Engineer: The site on our target, a DUF2399 domain-containing protein from Micromonospora sp. KC723, mixes nonpolar side chains, charged helices and strand backbone. How does a binder cover the greasy parts without stranding polar groups?

The target is: MKHALTLREIRRLAPLRLAPQTVHVCENPRVLEAAADVGAAAAIVCTMGNPTTVTLALLDAVMESPDVRLLYHGDFDWPGIAIADRIMRRYHAQPWQFMAADYRWAVAQATERGTPQQPLTGRASETPWDPALSSAMAETATAIHEEAVIGRLLDDLRRRR

The starting 63-residue minibinder is: MSELVDPDGPYIVIVQDKSGRIQAFRANAEQVKRVIRLIEENGDFDPDNPADASGVVVLLVRL

Folding the sequences together gives this model.
């Protein structure tokens, strides 16, 4: 049976009564695809780039449950930082492997593997959840997209419940 | 029943079609991957009566 929901109907899903759990939010659908491939039992929401009104309505409904935590990972580039800041401010989400140490690890992995460096371009943004992240990104000037770190993200999804 | 719907599936897929209508349904892992592919191909996504989809794929495990 096919179900179609309006934006109003998604908003009426609140208050959801989710059990205490962590909900992971990602930007790139490759993360979602990889999680599905391994049969992850973790709750994952994918924004597919900049979150739409529908995505935010769903996250609003999820966060009506008082014991749910949001963890967020996105691209290490300035547009990705701006999206992450928006999500973290709206929901008090925490970084999911999205700190300066995680960025430096990913750059080191790309260097070790000989992966071509993606230049970091555009207007720098602050990273209030970790000021060292913005500094590390500006100094290194390399963009790291979620695809490059999927394996490390999956390690958390298989172990966390 | 559509090939993209599994009433016992662990995932909820939410898609916005070209008309702005939101469709939500349960799915298994293979169906989630097919929906993502359809959207990325500027997909004609409607499990029962296909129309172009331009929506968000949102995945939750058990609400």
């Amino acid at each position: 049976m096919k179900h179609a929901l309006t934006l109003r109907e998604i908003r009426r899903l609140a208050p959801l009564r989710l059990a205490p759990q962590t909900v992971h939010v990602c930007e790139n659908p490759r993360v979602l695809e990889a999680a599905a491939d391994v049969g992850a039992a973790a709750a994952i929401v994918c924004t597919m780039g900049n979150p739409t009104t529908v995505t935010l309505a769903l996250l609003d409904a999820v966060m009506e449950s008082p014991d749910v935590r949001l963890l967020y990972h996105g691209d290490f580039d300035w547009p990705g930082i701006a999206i992450a800041d928006r999500i973290m401010r709206r929901y008090h989400a925490q970084p999911w492997q999205f700190m300066a140490a995680d960025y430096r690890w990913a750059v080191a992995q790309a260097t070790e593997r000989g992966t071509p460096q993606q230049p970091l371009t555009g207007r720098a943004s602050e990273t209030p959840w970790d000021p060292a992240l913005s500094s590390a990104m500006a100094e290194t000037a390399t963009a790291i997209h979620e695809e490059a770190v999927i394996g490390r993200l999956l390690d958390d999804l298989r172990r966390r419940r | 029943m559509s090939e993209l719907v599994d009433p016992d599936g662990p995932y909820i897929v939410i898609v916005q079609d070209k008309s702005g209508r939101i469709q939500a349904f349960r799915a298994n892992a293979e169906q989630v991957k097919r929906v993502i592919r359809l959207i990325e191909e500027n997909g004609d996504f409607d499990p029962d009566n296909p129309a172009d989809a331009s929506g968000v794929v949102v995945l939750l495990v058990r609400l």

Analyst: Substitutions offer clues, each design being compared with the baseline, the best so far. All structures and effects on binding here are computed, not measured.

Engineer: Is binding lower or higher after Tyr11→Phe and Val58→Ile in the binder?

Analyst: Predicted binding is far higher, and both carry forward. On strand 1, residue 11 trades a hydrogen bond to the target's Ala40 backbone for packing against Ala36. On strand 3, Val58 only grazed target Val45 and Cys46, whereas Ile58 meets Leu32 and pairs backbones with Cys46. Either substitution could drive the gain.

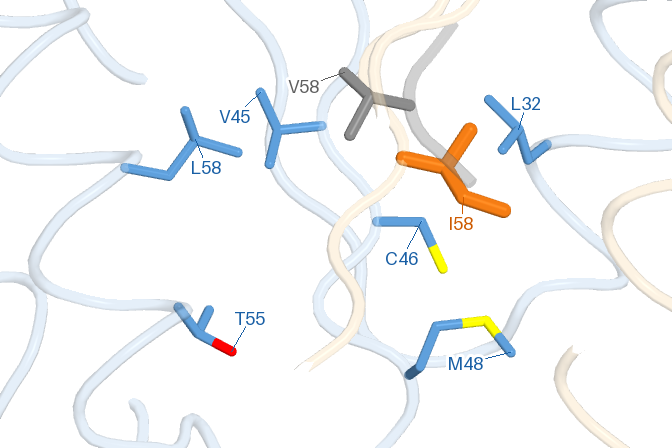
Val58→Ile, old side chain gray and new orange, with target residues including Leu32 and Cys46 in blue. The close-ups each come from a single predicted structure, whose polar contacts are dashed; only those that persist from model to model count as bonds in the text.

Engineer: How would you classify Phe11→Tyr, Ala24→Val and Ile58→Met together?

Analyst: Strongly detrimental to predicted affinity, so the baseline stays. The original residues touched target Ala36, Leu5 and Leu32, respectively. The variant cannot be placed reliably, which leaves the cause unclear.

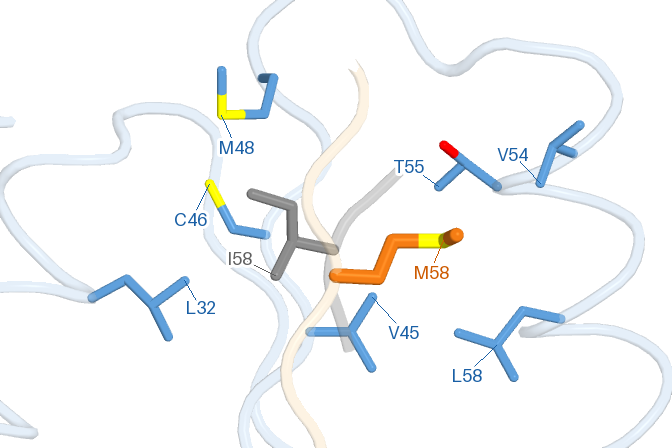
Ile58→Met near target Leu32, Cys46 and Met48.

Engineer: Does binding survive Gln16→Ala intact?

Analyst: Yes, and it is predicted to improve, making this the baseline. Gln16, on strand 1, lay against target Val54, which alanine hardly reaches. The binder shifts, its Gln23 gaining target Ala4 and its Leu60 losing target Ala36. Removing a polar group from a nonpolar spot may help it settle.

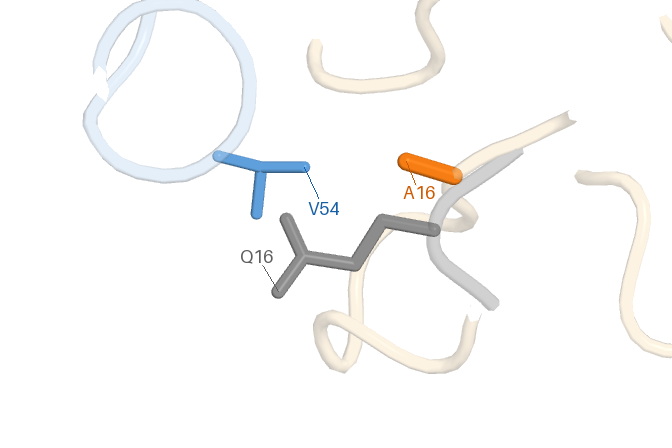
Gln16→Ala beside target Val54.

Engineer: Which binds more tightly, the Leu59→Asp design or the baseline?

Analyst: The baseline, by a wide predicted margin. Leu59, on strand 3, rested on target Val45, and with aspartate no dependable pose emerges. Burying a carboxylate against valine probably costs hydration with nothing in return.

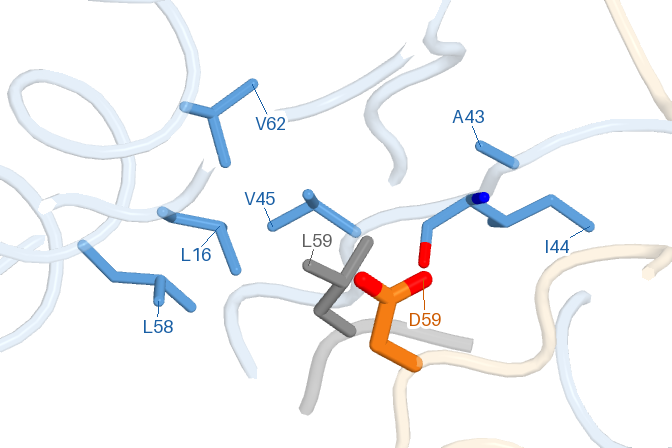
Leu59→Asp overlaid on the earlier pose, near target Ile44 and Val45.

Engineer: Does Glu40→Met lower or raise binding?

Analyst: It lowers computed binding sharply and is dropped. Glu40, on the binder's helix, formed a salt bridge with target Arg30, though near the like-charged Glu33. Methionine touches target Pro29 instead, apparently a poor exchange for the charge pair.

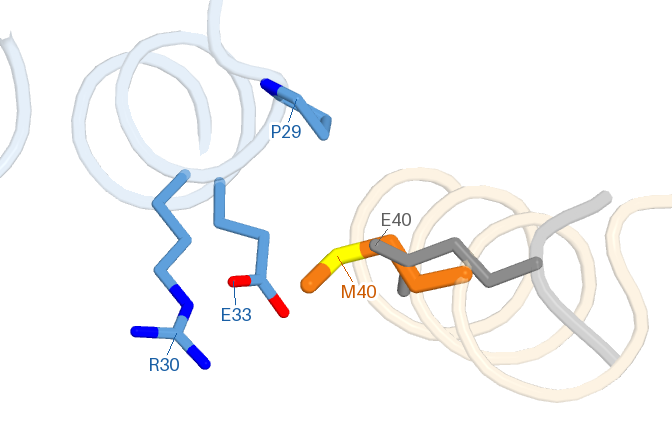
Glu40→Met with target Pro29, Arg30 and Glu33.

Engineer: Are Val57→Glu, Leu59→Arg and Leu63→Arg together enhancing, neutral or detrimental?

Analyst: Highly detrimental in the prediction, with no trustworthy pose. The binder's loop residue Val57 covered target Val54, Thr55 and Leu58, and its Leu59 covered Val45, while Leu63 had no stable partner. Charging those nonpolar contacts is the likely problem.

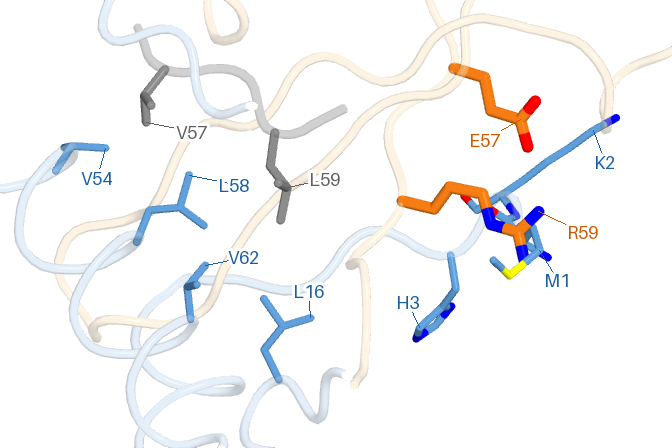
Val57→Glu and Leu59→Arg overlaid on the earlier pose, near target Val54 and Leu58.

Engineer: Does binding hold up under Phe11→Val, Lys18→Ile and Arg62→Trp?

Analyst: No, modelled binding weakens greatly. Val11 loses target Ala36, and Ile18 loses a faint loop contact with target Val54. Arg62 hydrogen-bonded to the target's Gly39 backbone and touched Ala40 and Ala41; tryptophan meets Ala35, Ala40 and Ile44. The binder also moves, so blame is hard to assign.

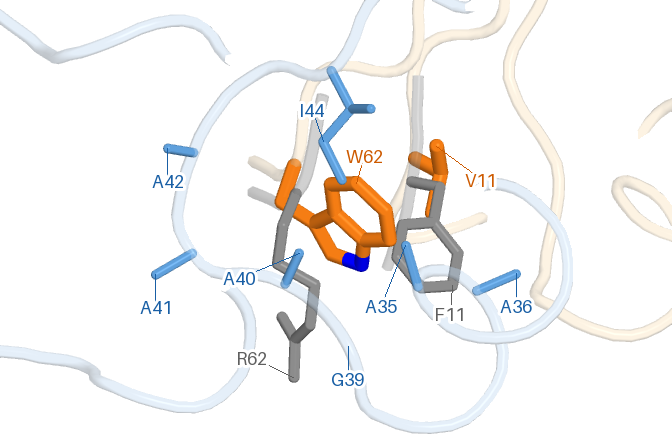
Arg62→Trp and Phe11→Val near target Ala36, Gly39 and Ala40.

Engineer: How does the design with Ile36→Glu and Ile58→Arg compare with the baseline?

Analyst: The baseline is expected to bind far more tightly. Both isoleucines pressed on target Leu32, and the helix's Ile36 also on target Glu33. The variant finds no convincing placement, plausibly because charges crowd a leucine and one acid faces another.

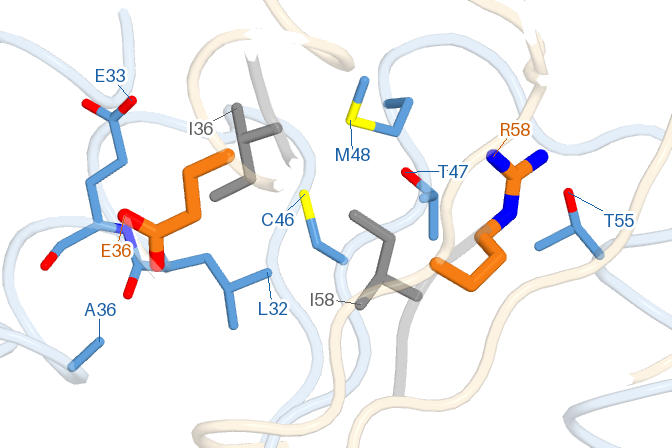
Ile58→Arg and Ile36→Glu overlaid on the earlier pose, near target Leu32 and Glu33.

Engineer: Is binding lower or higher after Val57→Pro?

Analyst: Higher, by prediction, and proline joins the baseline. It keeps valine's target partners, Val54, Thr55 and Leu58. Elsewhere, binder Phe11 reaches target Gly39, Ile58 reaches target Met48, and Arg62 gains a backbone hydrogen bond to target Arg160. The ring may stiffen the loop in a shape that seats strand 3 better.

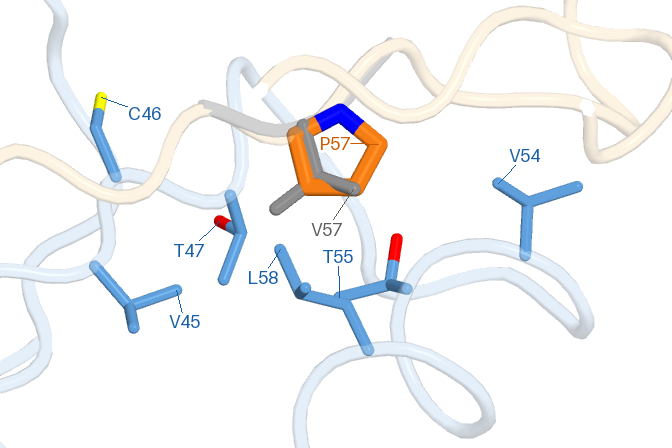
Val57→Pro with target Val54, Thr55 and Leu58.

Engineer: How do you classify Val32→Met with Glu40→Asp?

Analyst: Very detrimental to computed affinity. Helix residue 32 switches from target Ala36 to Leu32. Asp40 loses the bridge to target Arg30 and only skims Pro29 and Met48. Reach may matter as well as charge, though the paired substitution clouds that inference.

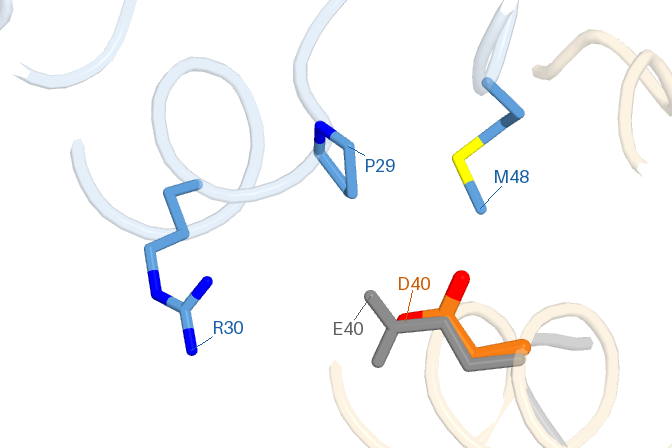
Glu40→Asp with target Pro29, Arg30 and Met48.

Engineer: Does binding stay intact with Phe25→Pro and Pro57→Leu?

Analyst: No, it is predicted to fall steeply. The binder shifts, and Leu57 loses proline's hold on target Val54, Thr55 and Leu58. Binder position 25 has no lasting contact either way, but proline removes a backbone NH and could distort strand 2.

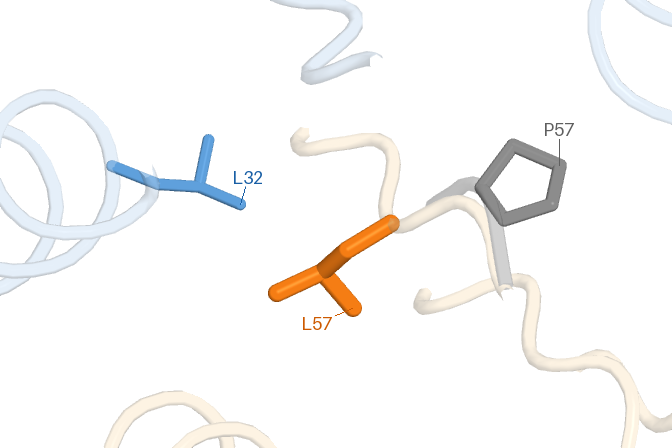
Pro57→Leu, with the old binder overlaid on the new pose and target Leu32 drawn.

Engineer: Which is tighter, the baseline or Ile39→Trp with Leu60→Ala?

Analyst: The baseline, by a large computed margin. Helix residue 39 touches target Met48 in both. Ala60 still meets target Leu32 but lacks leucine's backbone hydrogen bond to Ile44 in the shifted pose. Added bulk or lost packing could each unseat strand 3.

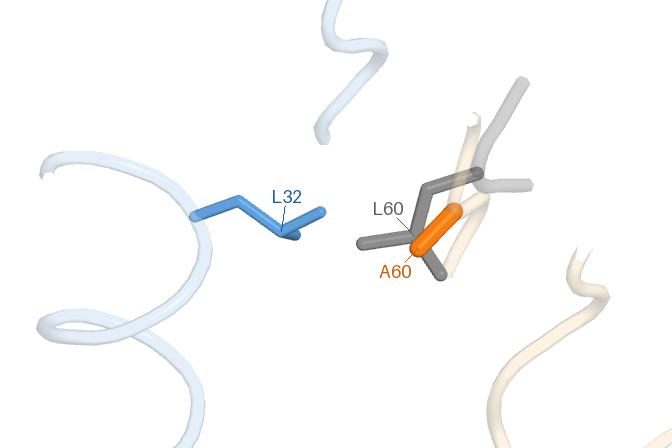
Leu60→Ala near target Leu32, with the old binder overlaid on the new pose.

Engineer: Do Ala29→His, Pro57→Trp and Ile58→Tyr lower or raise binding?

Analyst: Predicted binding is much lower, and the pose is uncertain. Binder Ala29 sat against target Ala36, Pro57 against the helix bearing Val54, and Ile58 against Leu32 and Met48. Aromatic rings may overfill these spaces.

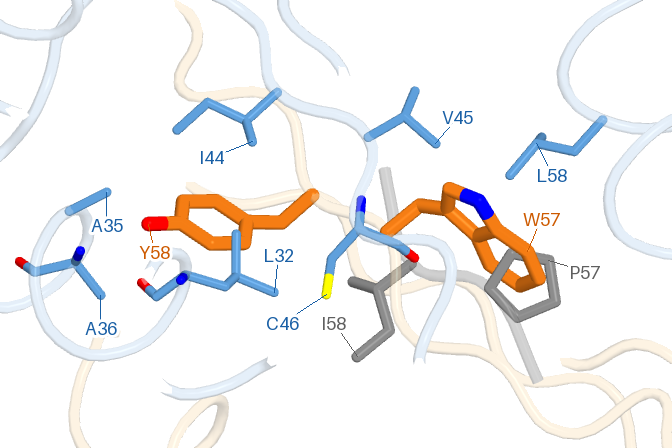
Pro57→Trp and Ile58→Tyr overlaid on the earlier pose, near target Leu32, Cys46 and Leu58.

Engineer: Are Ser2→Gly, Gly20→Asn and Ser54→Thr enhancing, neutral or detrimental?

Analyst: About neutral as modelled, so the baseline stands. Binder position 2 has no consistent contact, Asn20 brushes target Ala57 as well as Val54, and Thr54 loses a marginal touch on target Thr52. Little seems to depend on these contacts.

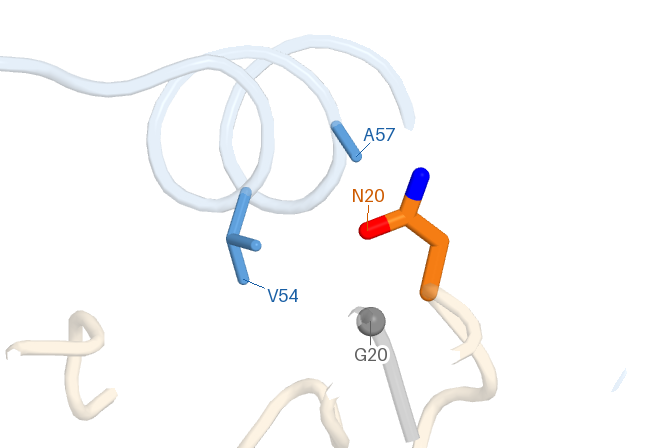
Gly20→Asn beside target Val54 and Ala57.

Engineer: Does binding survive Pro57→Thr and Ile58→Phe intact?

Analyst: No, it is predicted to weaken. Thr57 hydrogen-bonds to target Thr55 but gives up Val54. Phe58 retains target Leu32 and the Cys46 pairing but loses Met48. The new bond apparently fails to repay the lost packing.

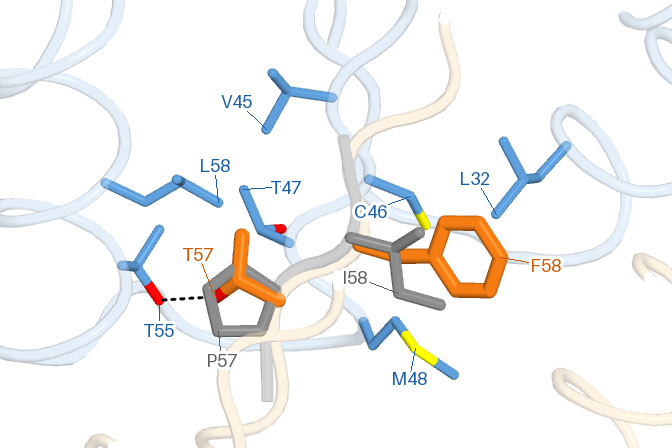
Pro57→Thr and Ile58→Phe near target Leu32, Met48 and Thr55.

Engineer: Which binds more tightly, Val5→Thr or the baseline?

Analyst: Neither; the predictions look equivalent, and valine stays. Neither side chain steadily engages the target from this loop.

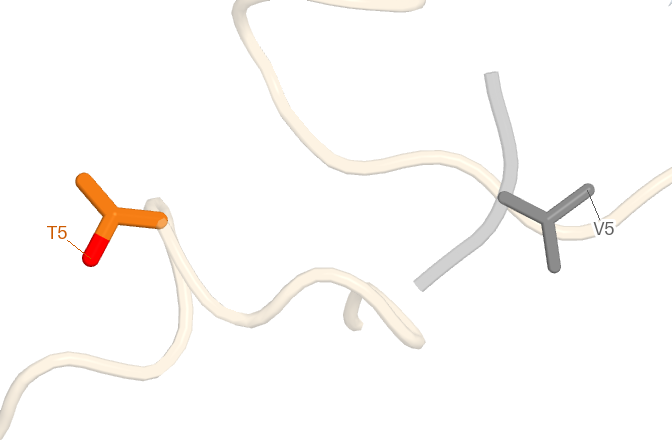
Val5→Thr, with the old binder overlaid on the new pose and no target residue near enough to draw.

Engineer: Is binding lower or higher after Ile22→Arg, Gly55→Leu and Arg62→Pro?

Analyst: Higher in the prediction, and all are kept. The binder shifts, and residue 22 on strand 2 swaps packing against target Ile10 for backbone pairing with Leu13. Loop residue 55 trades a backbone hydrogen bond to target Thr52 for contact with Met48. Pro62 gives up hydrogen bonds to target Gly39 and Arg160 and lies along Ala41, Ala42 and Ala43. Better nonpolar coverage may contribute, but no substitution can be credited alone.

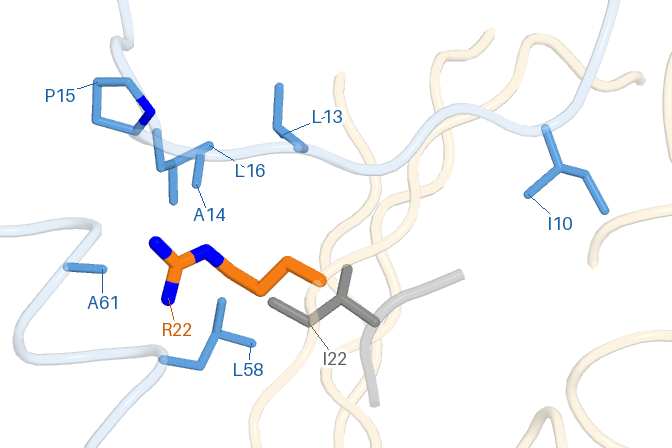
Ile22→Arg near target Ile10 and Leu13.

Engineer: Which design is best overall?

Analyst: That last one, predicted to bind far better than the start. It carries Tyr11→Phe, Gln16→Ala, Ile22→Arg, Gly55→Leu, Val57→Pro, Val58→Ile and Arg62→Pro.

Its sequence is: MSELVDPDGPFIVIVADKSGRRQAFRANAEQVKRVIRLIEENGDFDPDNPADASLVPILLVPL

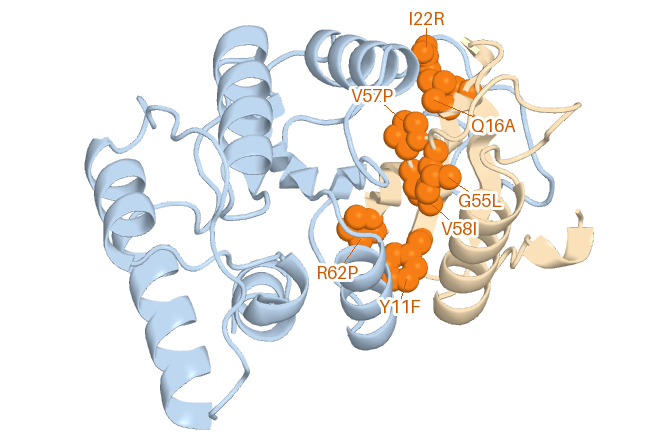
The final complex, target pale blue and binder pale orange, with side chains that differ from the start as orange spheres.

Engineer: So what does this target want from a binder?

Analyst: The predictions favor an aliphatic strand paired with the target's own. Binder Ile58 and Leu60 bond to the backbones of target Cys46 and Ile44 while covering Leu32, and binder Leu59 covers Val45. Proline is favored at binder position 57 and alanine at 16, each supported by a lone substitution. Phe11, Leu55 and Pro62 extend the nonpolar surface, and strand 2 pairs with the target's loop at Arg11 and Leu13, though their separate contributions are unresolved. On the binder's helix, Ile36 covers target Leu32, and position 40 does best with a glutamate that reaches target Arg30.

The predictions disfavor aspartate at binder position 59 and losing that salt bridge. Less certainly, since the substitutions came in groups, they argue against charges at 36, 57 and 58, aromatic bulk at 57 and 58, and shrinking 11 or 60.